# Interface changes in a nanobody designed against Immunity protein 7

The starting design is a 118-residue nanobody (VHH) modelled on helices, strands and loops of bacterial Immunity protein 7. All structures are computed, and every effect on binding is a prediction drawn from them, not a measurement.

Target sequence: MHTPSARSVPESLDPGNPVREAVLQAAVARLDEYFGDRVQVAVEQLNRVGDWVFLHGRMHGAEGGRPYYAGTIYETRRHDGVMSDVYAVLLKKSEAGRPDDARSWRLSDYAIGPTDVTWLEWPDRHQAPPAVFGF

Starting design: EVQLVESGGGLVQPGGSLRLSCTASGMTSSINIMGWYRQAPGNQRELAATITSGGRAKYADSVKGRFTISRDKNTVYLQMNSLKPEDTAVYYCHLKLFLSLLDEEEYWGQGTQVTVSS

Folding the sequences together gives this model.
Amino acid sequence: MHTPSARSVPESLDPGNPVREAVLQAAVARLDEYFGDRVQVAVEQLNRVGDWVFLHGRMHGAEGGRPYYAGTIYETRRHDGVMSDVYAVLLKKSEAGRPDDARSWRLSDYAIGPTDVTWLEWPDRHQAPPAVFGF
Amino acid sequence: EVQLVESGGGLVQPGGSLRLSCTASGMTSSINIMGWYRQAPGNQRELAATITSGGRAKYADSVKGRFTISRDKNTVYLQMNSLKPEDTAVYYCHLKLFLSLLDEEEYWGQGTQVTVSS
């Protein structure tokens, strides 16, 4: 009896994997400039299915205790409890691109600070495999 | 249409002060970075100071402690104190407007001359 192919099973992109480094570079490249400060992302989930990657992580400041959102329009939302530290991103690899090259990956969708599971709609919106999100 | 209107340049003696202002109109997003770049004759345009829409400022090392950038909504101010001849340049207002995390637009003012000379 043959087991089904593992191609449809999500791969967790663990530290040391060169695909992880490329995808993370692509996923976070815009955050520092967008917030106007260093933004680090603590990875909670980073899964790949084929040419798709889903990142779920939490944003925090690089050092010195200053929050990444301090002095931005997000500061009020954080204090009012209507914004989380969550950063969720869907990435797609170009067909010809190498997976270990950050330039091969583009952001297809993102969520900054959601307080619900805004990516529930992304499989249908993007025709992305539900398994990459853990669905 | 986004437009940037600069003012406040001029001629000043060394050690003097000037205050630049720049007002952005026609913006479609509240997330942006405004500031000034400067260009002396024969040189590349270089950052002097920027301030995010949330009020976070950055300065070039050459102006730290002498220049102060501030903003009131869509108007940004650069207070320039202890001016030196090497501050002589055309100062260009700059706006980076974030339409989303993935899309941005950049706009430049026409420039205002600052001349520091005896």
């Amino acid at each position: 009896m043959h087991t089904p192919s593992a191609r449809s099973v999500p791969e967790s992109l663990d530290p040391g994997n060169p695909v992880r480094e490329a995808v993370l570079q692509a996923a976070v490249a815009r955050l520092d400039e967008y917030f106007g400060d260093r933004v680090q992302v603590a990875v909670e989930q980073l899964n790949r299915v084929g040419d798709w990657v889903f990142l779920h992580g939490r944003m925090h400041g690089a050092e010195g205790g200053r929050p990444y959102y301090a002095g931005t329009i997000y500061e009020t939302r954080r204090h009012d409890g209507v914004m989380s530290d969550v950063y969720a991103v869907l990435l797609k690899k170009s067909e010809a691109g190498r997976p270990d090259d950050a330039r091969s990956w583009r952001l297809s969708d993102y969520a900054i600070g959601p307080t619900d599971v805004t990516w529930l709609e992304w499989p249908d919106r993007h025709q992305a495999p539900p398994a990459v999100f853990g669905f | 249409e986004v437009q940037l209107v600069e003012s406040g340049g001029g001629l000043v003696q060394p050690g003097g002060s000037l205050r630049l202002s720049c007002t952005a109109s026609g913006m479609t997003s509240s997330i942006n970075i405004m500031g000034w770049y400067r260009q002396a004759p024969g040189n590349q345009r270089e950052l002097a100071a920027t301030i995010t829409s949330g009020g976070r400022a950055k300065y070039a090392d050459s102006v730290k402690g002498r220049f102060t950038i501030s903003r009131d909504k869509n108007t940004v101010y650069l207070q320039m104190n202890s001016l030196k001849p090497e501050d002589t340049a055309v100062y260009y207002c700059h706006l980076k407007l974030f339409l989303s995390l993935l899309d941005e637009e950049e706009y430049w003012g026409q420039g205002t001359q600052v001349t520091v000379s005896s």

Numbering runs sequentially along each chain and follows no antibody scheme. In CDR1, binder I31 rests against target Y34, I73 and Y74. In CDR2, binder T52 meets target G36, while binder R56 forms a salt bridge with target D37 close to target R66.

In CDR3, binder F98 lies against target E33 and Y34, binder L101 settles among target R30, Y34, Y87, Y110 and I112, and binder L102 covers target L107 and Y110. Salt bridges join binder K96 to target E33 and binder E104 to target R30. Each mutant is built on and compared with the baseline, the best design at that point, and all changes are in the binder.

## CDR3 and the target helix

Modelling finds I33S+E104F strongly detrimental. In the baseline, binder I33 only grazes target E33, while binder E104 pairs with target R30 despite the nearby negative charge of target E33. The mutant cannot be placed reliably on the target. Phenylalanine cannot keep the salt bridge, which may contribute, but the two changes are not separated.

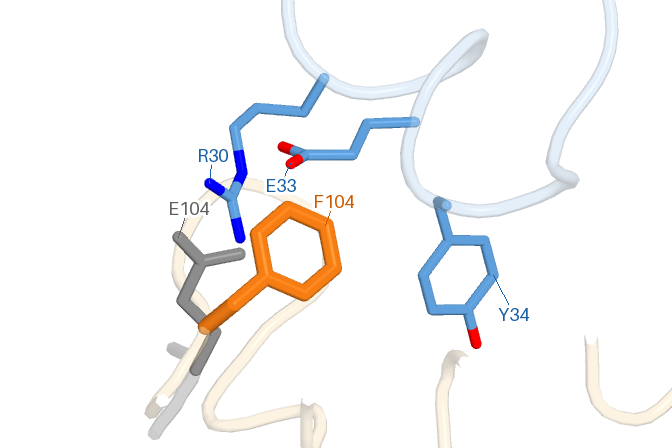
E104F is overlaid on the earlier pose near target R30, E33 and Y34, with the old side chain gray, the new one orange and target residues blue. Dashes in these pictures mark polar contacts in a single prediction; the text goes by what most predictions agree on, which may be fewer bonds.

The predicted outcome of S100L is a large loss of binding. Binder S100 makes only glancing contact with target Y34 and Y110, and the leucine mutant has no dependable pose. Such light contacts do not explain the loss, although there may be little room for a larger side chain.

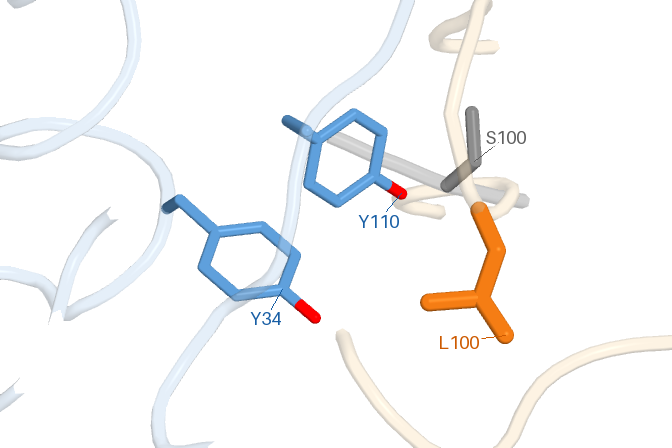
S100L is overlaid on the earlier pose beside target Y34 and Y110.

## The target loops and the hydrophobic patch

Applied to this binder, G54R is predicted to be strongly beneficial. Binder G54 in CDR2 scarcely reaches target G71. Arginine lies along target G36 and D37, forms a salt bridge with that aspartate, and hydrogen-bonds to the backbone of target Y68 and A70. Its long side chain and multiple hydrogen-bond donors span two loops, apparently outweighing the like charge of nearby target R66. G54R is carried forward.

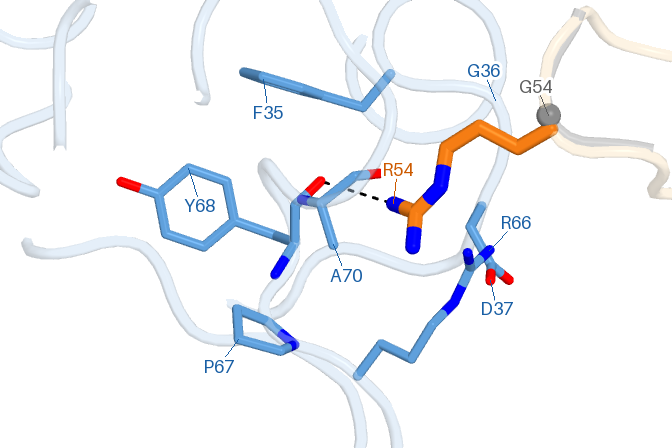
G54R is shown near target G36, D37, R66, Y68 and A70, with the old binder overlaid on the new pose.

Computed binding after L102S is far worse than that of the baseline. Binder L102 packs against target L107 and Y110, whereas the serine mutant has no well-defined placement. A small polar side chain probably cannot cover this hydrophobic strand surface.

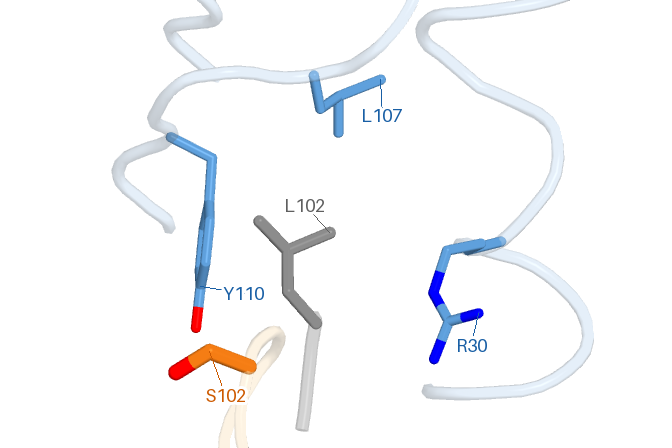
L102S is overlaid on the earlier pose near target R30, L107 and Y110.

For R54K+K96D, predicted affinity falls sharply, and no reliable complex emerges. Lysine keeps the charge of binder R54 but lacks the guanidinium group suited to bridging target D37 and the loop backbone. K96D turns the salt-bridge partner of target E33 into a like charge. Either change, or both, could be responsible.

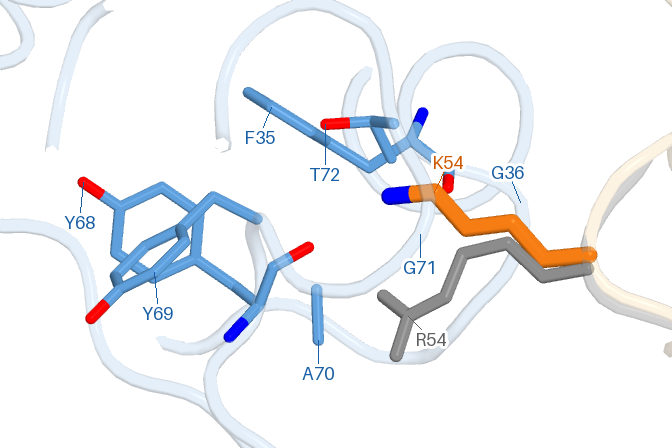
R54K is overlaid on the earlier pose near target G36, Y68 and A70.

The computed verdict on I31L+S53R is beneficial. Binder L31 keeps contact with target Y34 and trades target I73 for T72. Binder S53 has no stable partner, but arginine there hydrogen-bonds to the backbone of target F35, Y68 and A70. Binder S30 gains a bond to the backbone of target G71, while binder R54 gives up its bond to target A70. Fuller engagement of the loop backbone may explain the gain, though neither change is tested alone. Both join G54R in the baseline.

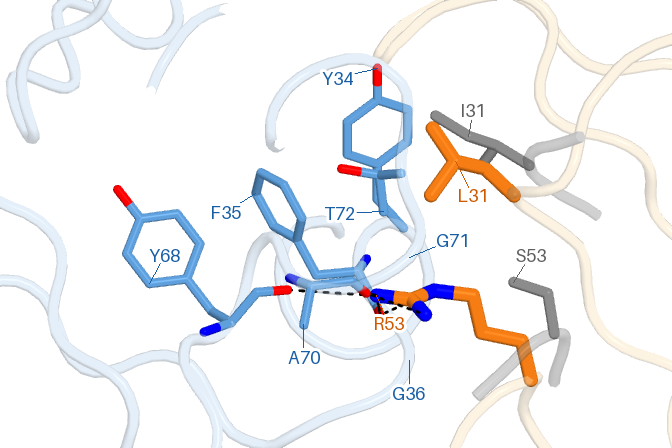
I31L+S53R is shown with target Y34, F35, Y68, A70 and T72.

The modelled outcome of F98D is a large loss of binding. The ring of binder F98 rests on target E33 and Y34, and the aspartate mutant cannot be positioned with confidence. The change likely both removes aromatic packing and brings a negative charge close to target E33.

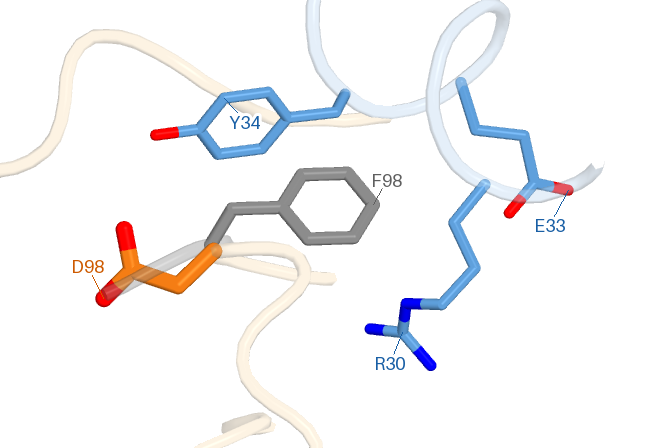
F98D is overlaid on the earlier pose beside target R30, E33 and Y34.

Applied to the baseline, L102H is predicted to be strongly detrimental. Histidine still meets target Y110 but loses target L107, and the pose shifts. Hydrogen bonds disappear between binder R53 and target Y68, and between the backbone of binder L101 and target Y110. A more polar, differently shaped residue here seems to disturb the interface as far away as CDR2.

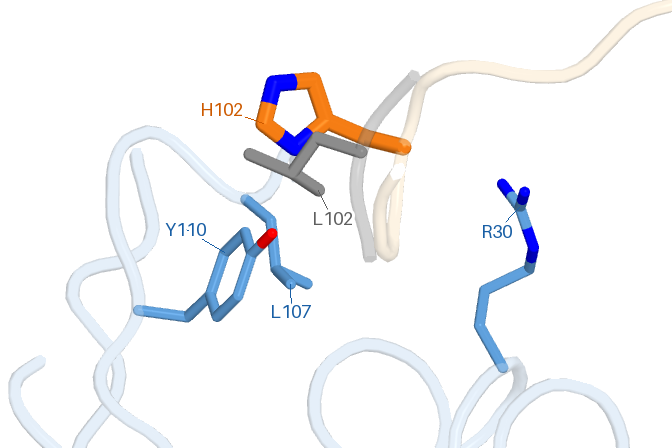
L102H is shown with target R30, L107 and Y110.

Expected binding after S30Q+S100W is far worse than that of the baseline, with no trustworthy pose. Binder S30 bonds to the backbone of target G71, a geometry that the longer glutamine may not reproduce. Tryptophan adds bulk beside target Y34 and Y110. Crowding would agree with S100L, but this pair does not isolate the cause.

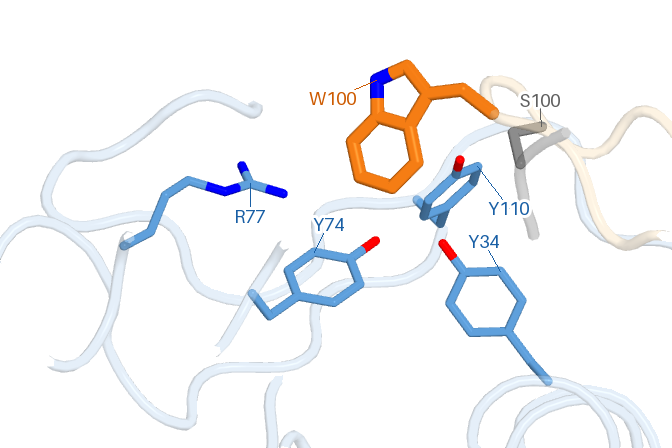
S100W is overlaid on the earlier pose among target Y34, Y74, R77 and Y110.

For R53S+R54S, computed affinity drops steeply, and the binding arrangement becomes uncertain. In the baseline, binder R53 bonds to the backbone of target F35, Y68 and A70, while binder R54 pairs with target D37 and bonds to the backbone of target P67. Serines are uncharged and probably too short to replace this network.

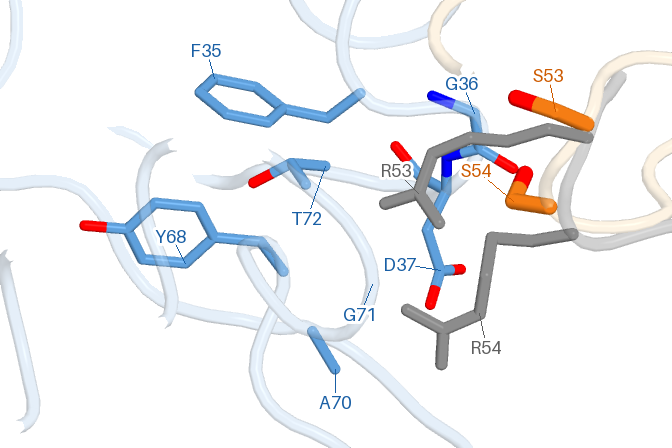
R53S+R54S is overlaid on the earlier pose near target F35, D37, Y68 and A70.

Modelling judges L102P strongly detrimental and yields no secure placement. Proline lacks the reach of leucine toward target L107 and Y110. It also restricts the backbone, which may distort CDR3 next to binder L101.

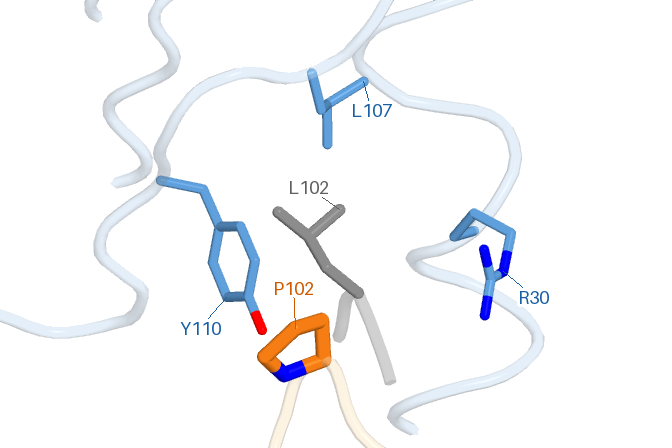
L102P is shown with target R30, L107 and Y110.

## CDR1 and CDR2 around target Y34 and G36

The predicted outcome of L31R+R54S is a large loss of binding, without a convincing pose. L31R puts a long, charged residue where leucine meets target Y34 and T72, and R54S removes the charge that pairs with target D37. Their separate costs are unknown.

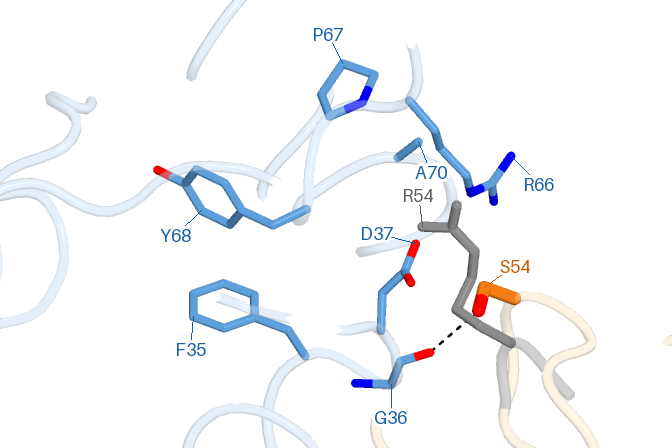
R54S is shown with target G36, D37, R66 and P67.

On its own, L31G is predicted to be strongly detrimental. Glycine holds no lasting contact in place of the packing on target Y34 and T72. Binder R53 gains contact with target G71 but loses its bond to target Y68. The missing side chain, perhaps with added flexibility in CDR1, is a plausible cause.

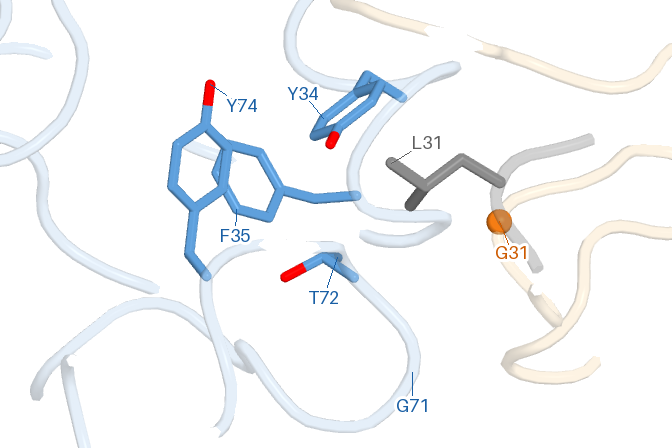
L31G is shown with target Y34, G71 and T72.

Modelled binding after L31S+R53Q is on par with that of the baseline, which is retained. Binder S31 still touches target Y34 and adds a hydrogen bond to its backbone. Binder Q53 keeps only the bond to target F35. Binder R54 regains its bond to target A70, while binder S30 loses its bond to target G71. These exchanges may offset one another, suggesting that a small polar residue can serve at binder position 31 if it engages target Y34.

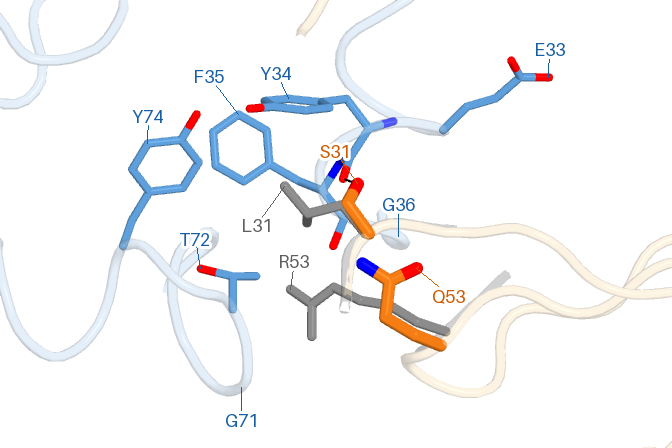
L31S+R53Q is shown with target Y34, F35, G71 and T72.

For T52Q, predicted affinity stays about level, and the change is not kept. Glutamine preserves contact with target G36 but loses the hydrogen bond to its backbone, and binder R54 no longer packs there. Binder L31 gains contact with target F35, and binder S100 bonds to target Y110, possibly compensating.

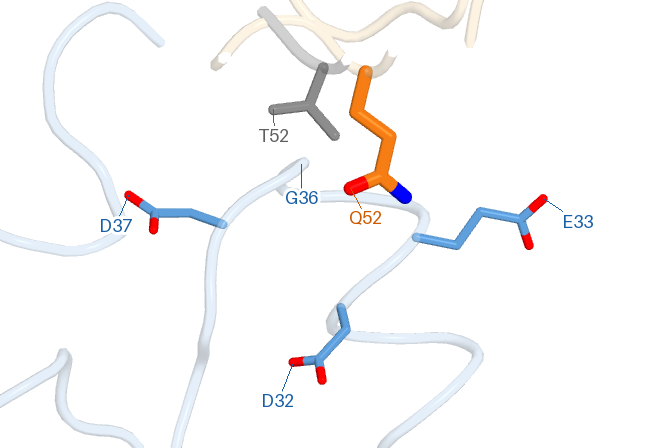
T52Q is shown with target D32, E33, G36 and D37.

## CDR3 against the target tyrosines

The computed verdict on F98H is detrimental. Histidine retains packing on target E33 and Y34, which may be why it costs less than aspartate. However, binder E104 now sits near the like charge of target E33, and binder R53 loses its bond to target Y68. The site appears to prefer the less polar ring.

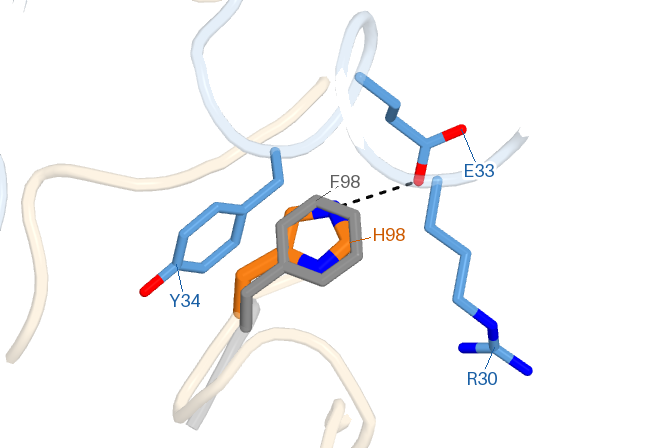
F98H is shown with target R30, E33 and Y34.

The expected outcome of L101V is a loss of binding. Valine still touches target R30, Y34 and Y110 but no longer reaches target Y87 or I112. Its backbone keeps the hydrogen bond to target R30 and loses the one to target Y110. The extra length of leucine seems necessary to fill this pocket.

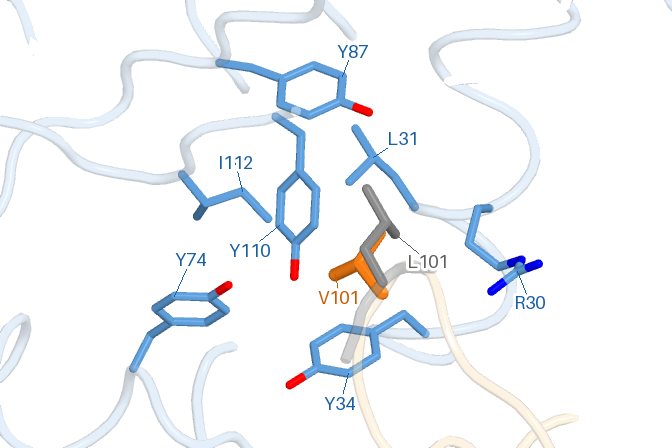
L101V is shown with target R30, Y34, Y87, Y110 and I112.

## The whole interface

The best design is I31L+S53R+G54R. It is predicted to bind far better than the starting design, with moderate confidence in the modelled interface.

Final design: EVQLVESGGGLVQPGGSLRLSCTASGMTSSLNIMGWYRQAPGNQRELAATITRRGRAKYADSVKGRFTISRDKNTVYLQMNSLKPEDTAVYYCHLKLFLSLLDEEEYWGQGTQVTVSS

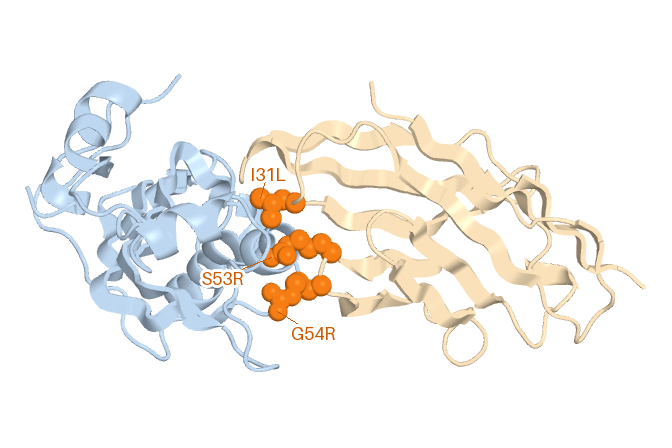
The final complex shows the target in pale blue and the binder in pale orange, with the side chains of I31L+S53R+G54R as orange spheres.

The predictions favor a binder that combines hydrophobic packing in CDR3 with polar contacts in CDR2. In CDR3, they favor a nonpolar aromatic ring at binder position 98 against target E33 and Y34, leucine at 101 reaching target Y87 and I112, and leucine at 102 covering target L107 and Y110. Binder K96 and E104 supply flanking salt bridges, although neither is tested alone.

In CDR2, the clearest preference is for arginine at binder position 54, engaging target D37 and the neighboring loop backbone. A hydrogen-bond donor appears to suit binder position 53, and position 52 tolerates threonine or glutamine. In CDR1, the models favor a side chain at position 31 that maintains contact with target Y34.

In the binder, the predictions argue against glycine at 31, aspartate or histidine at 98, bulk at 100, a shorter side chain at 101, and polar residues or proline at 102. Replacing binder R54 or breaking the flanking salt bridges also looks unfavorable, though that evidence comes only from combined changes.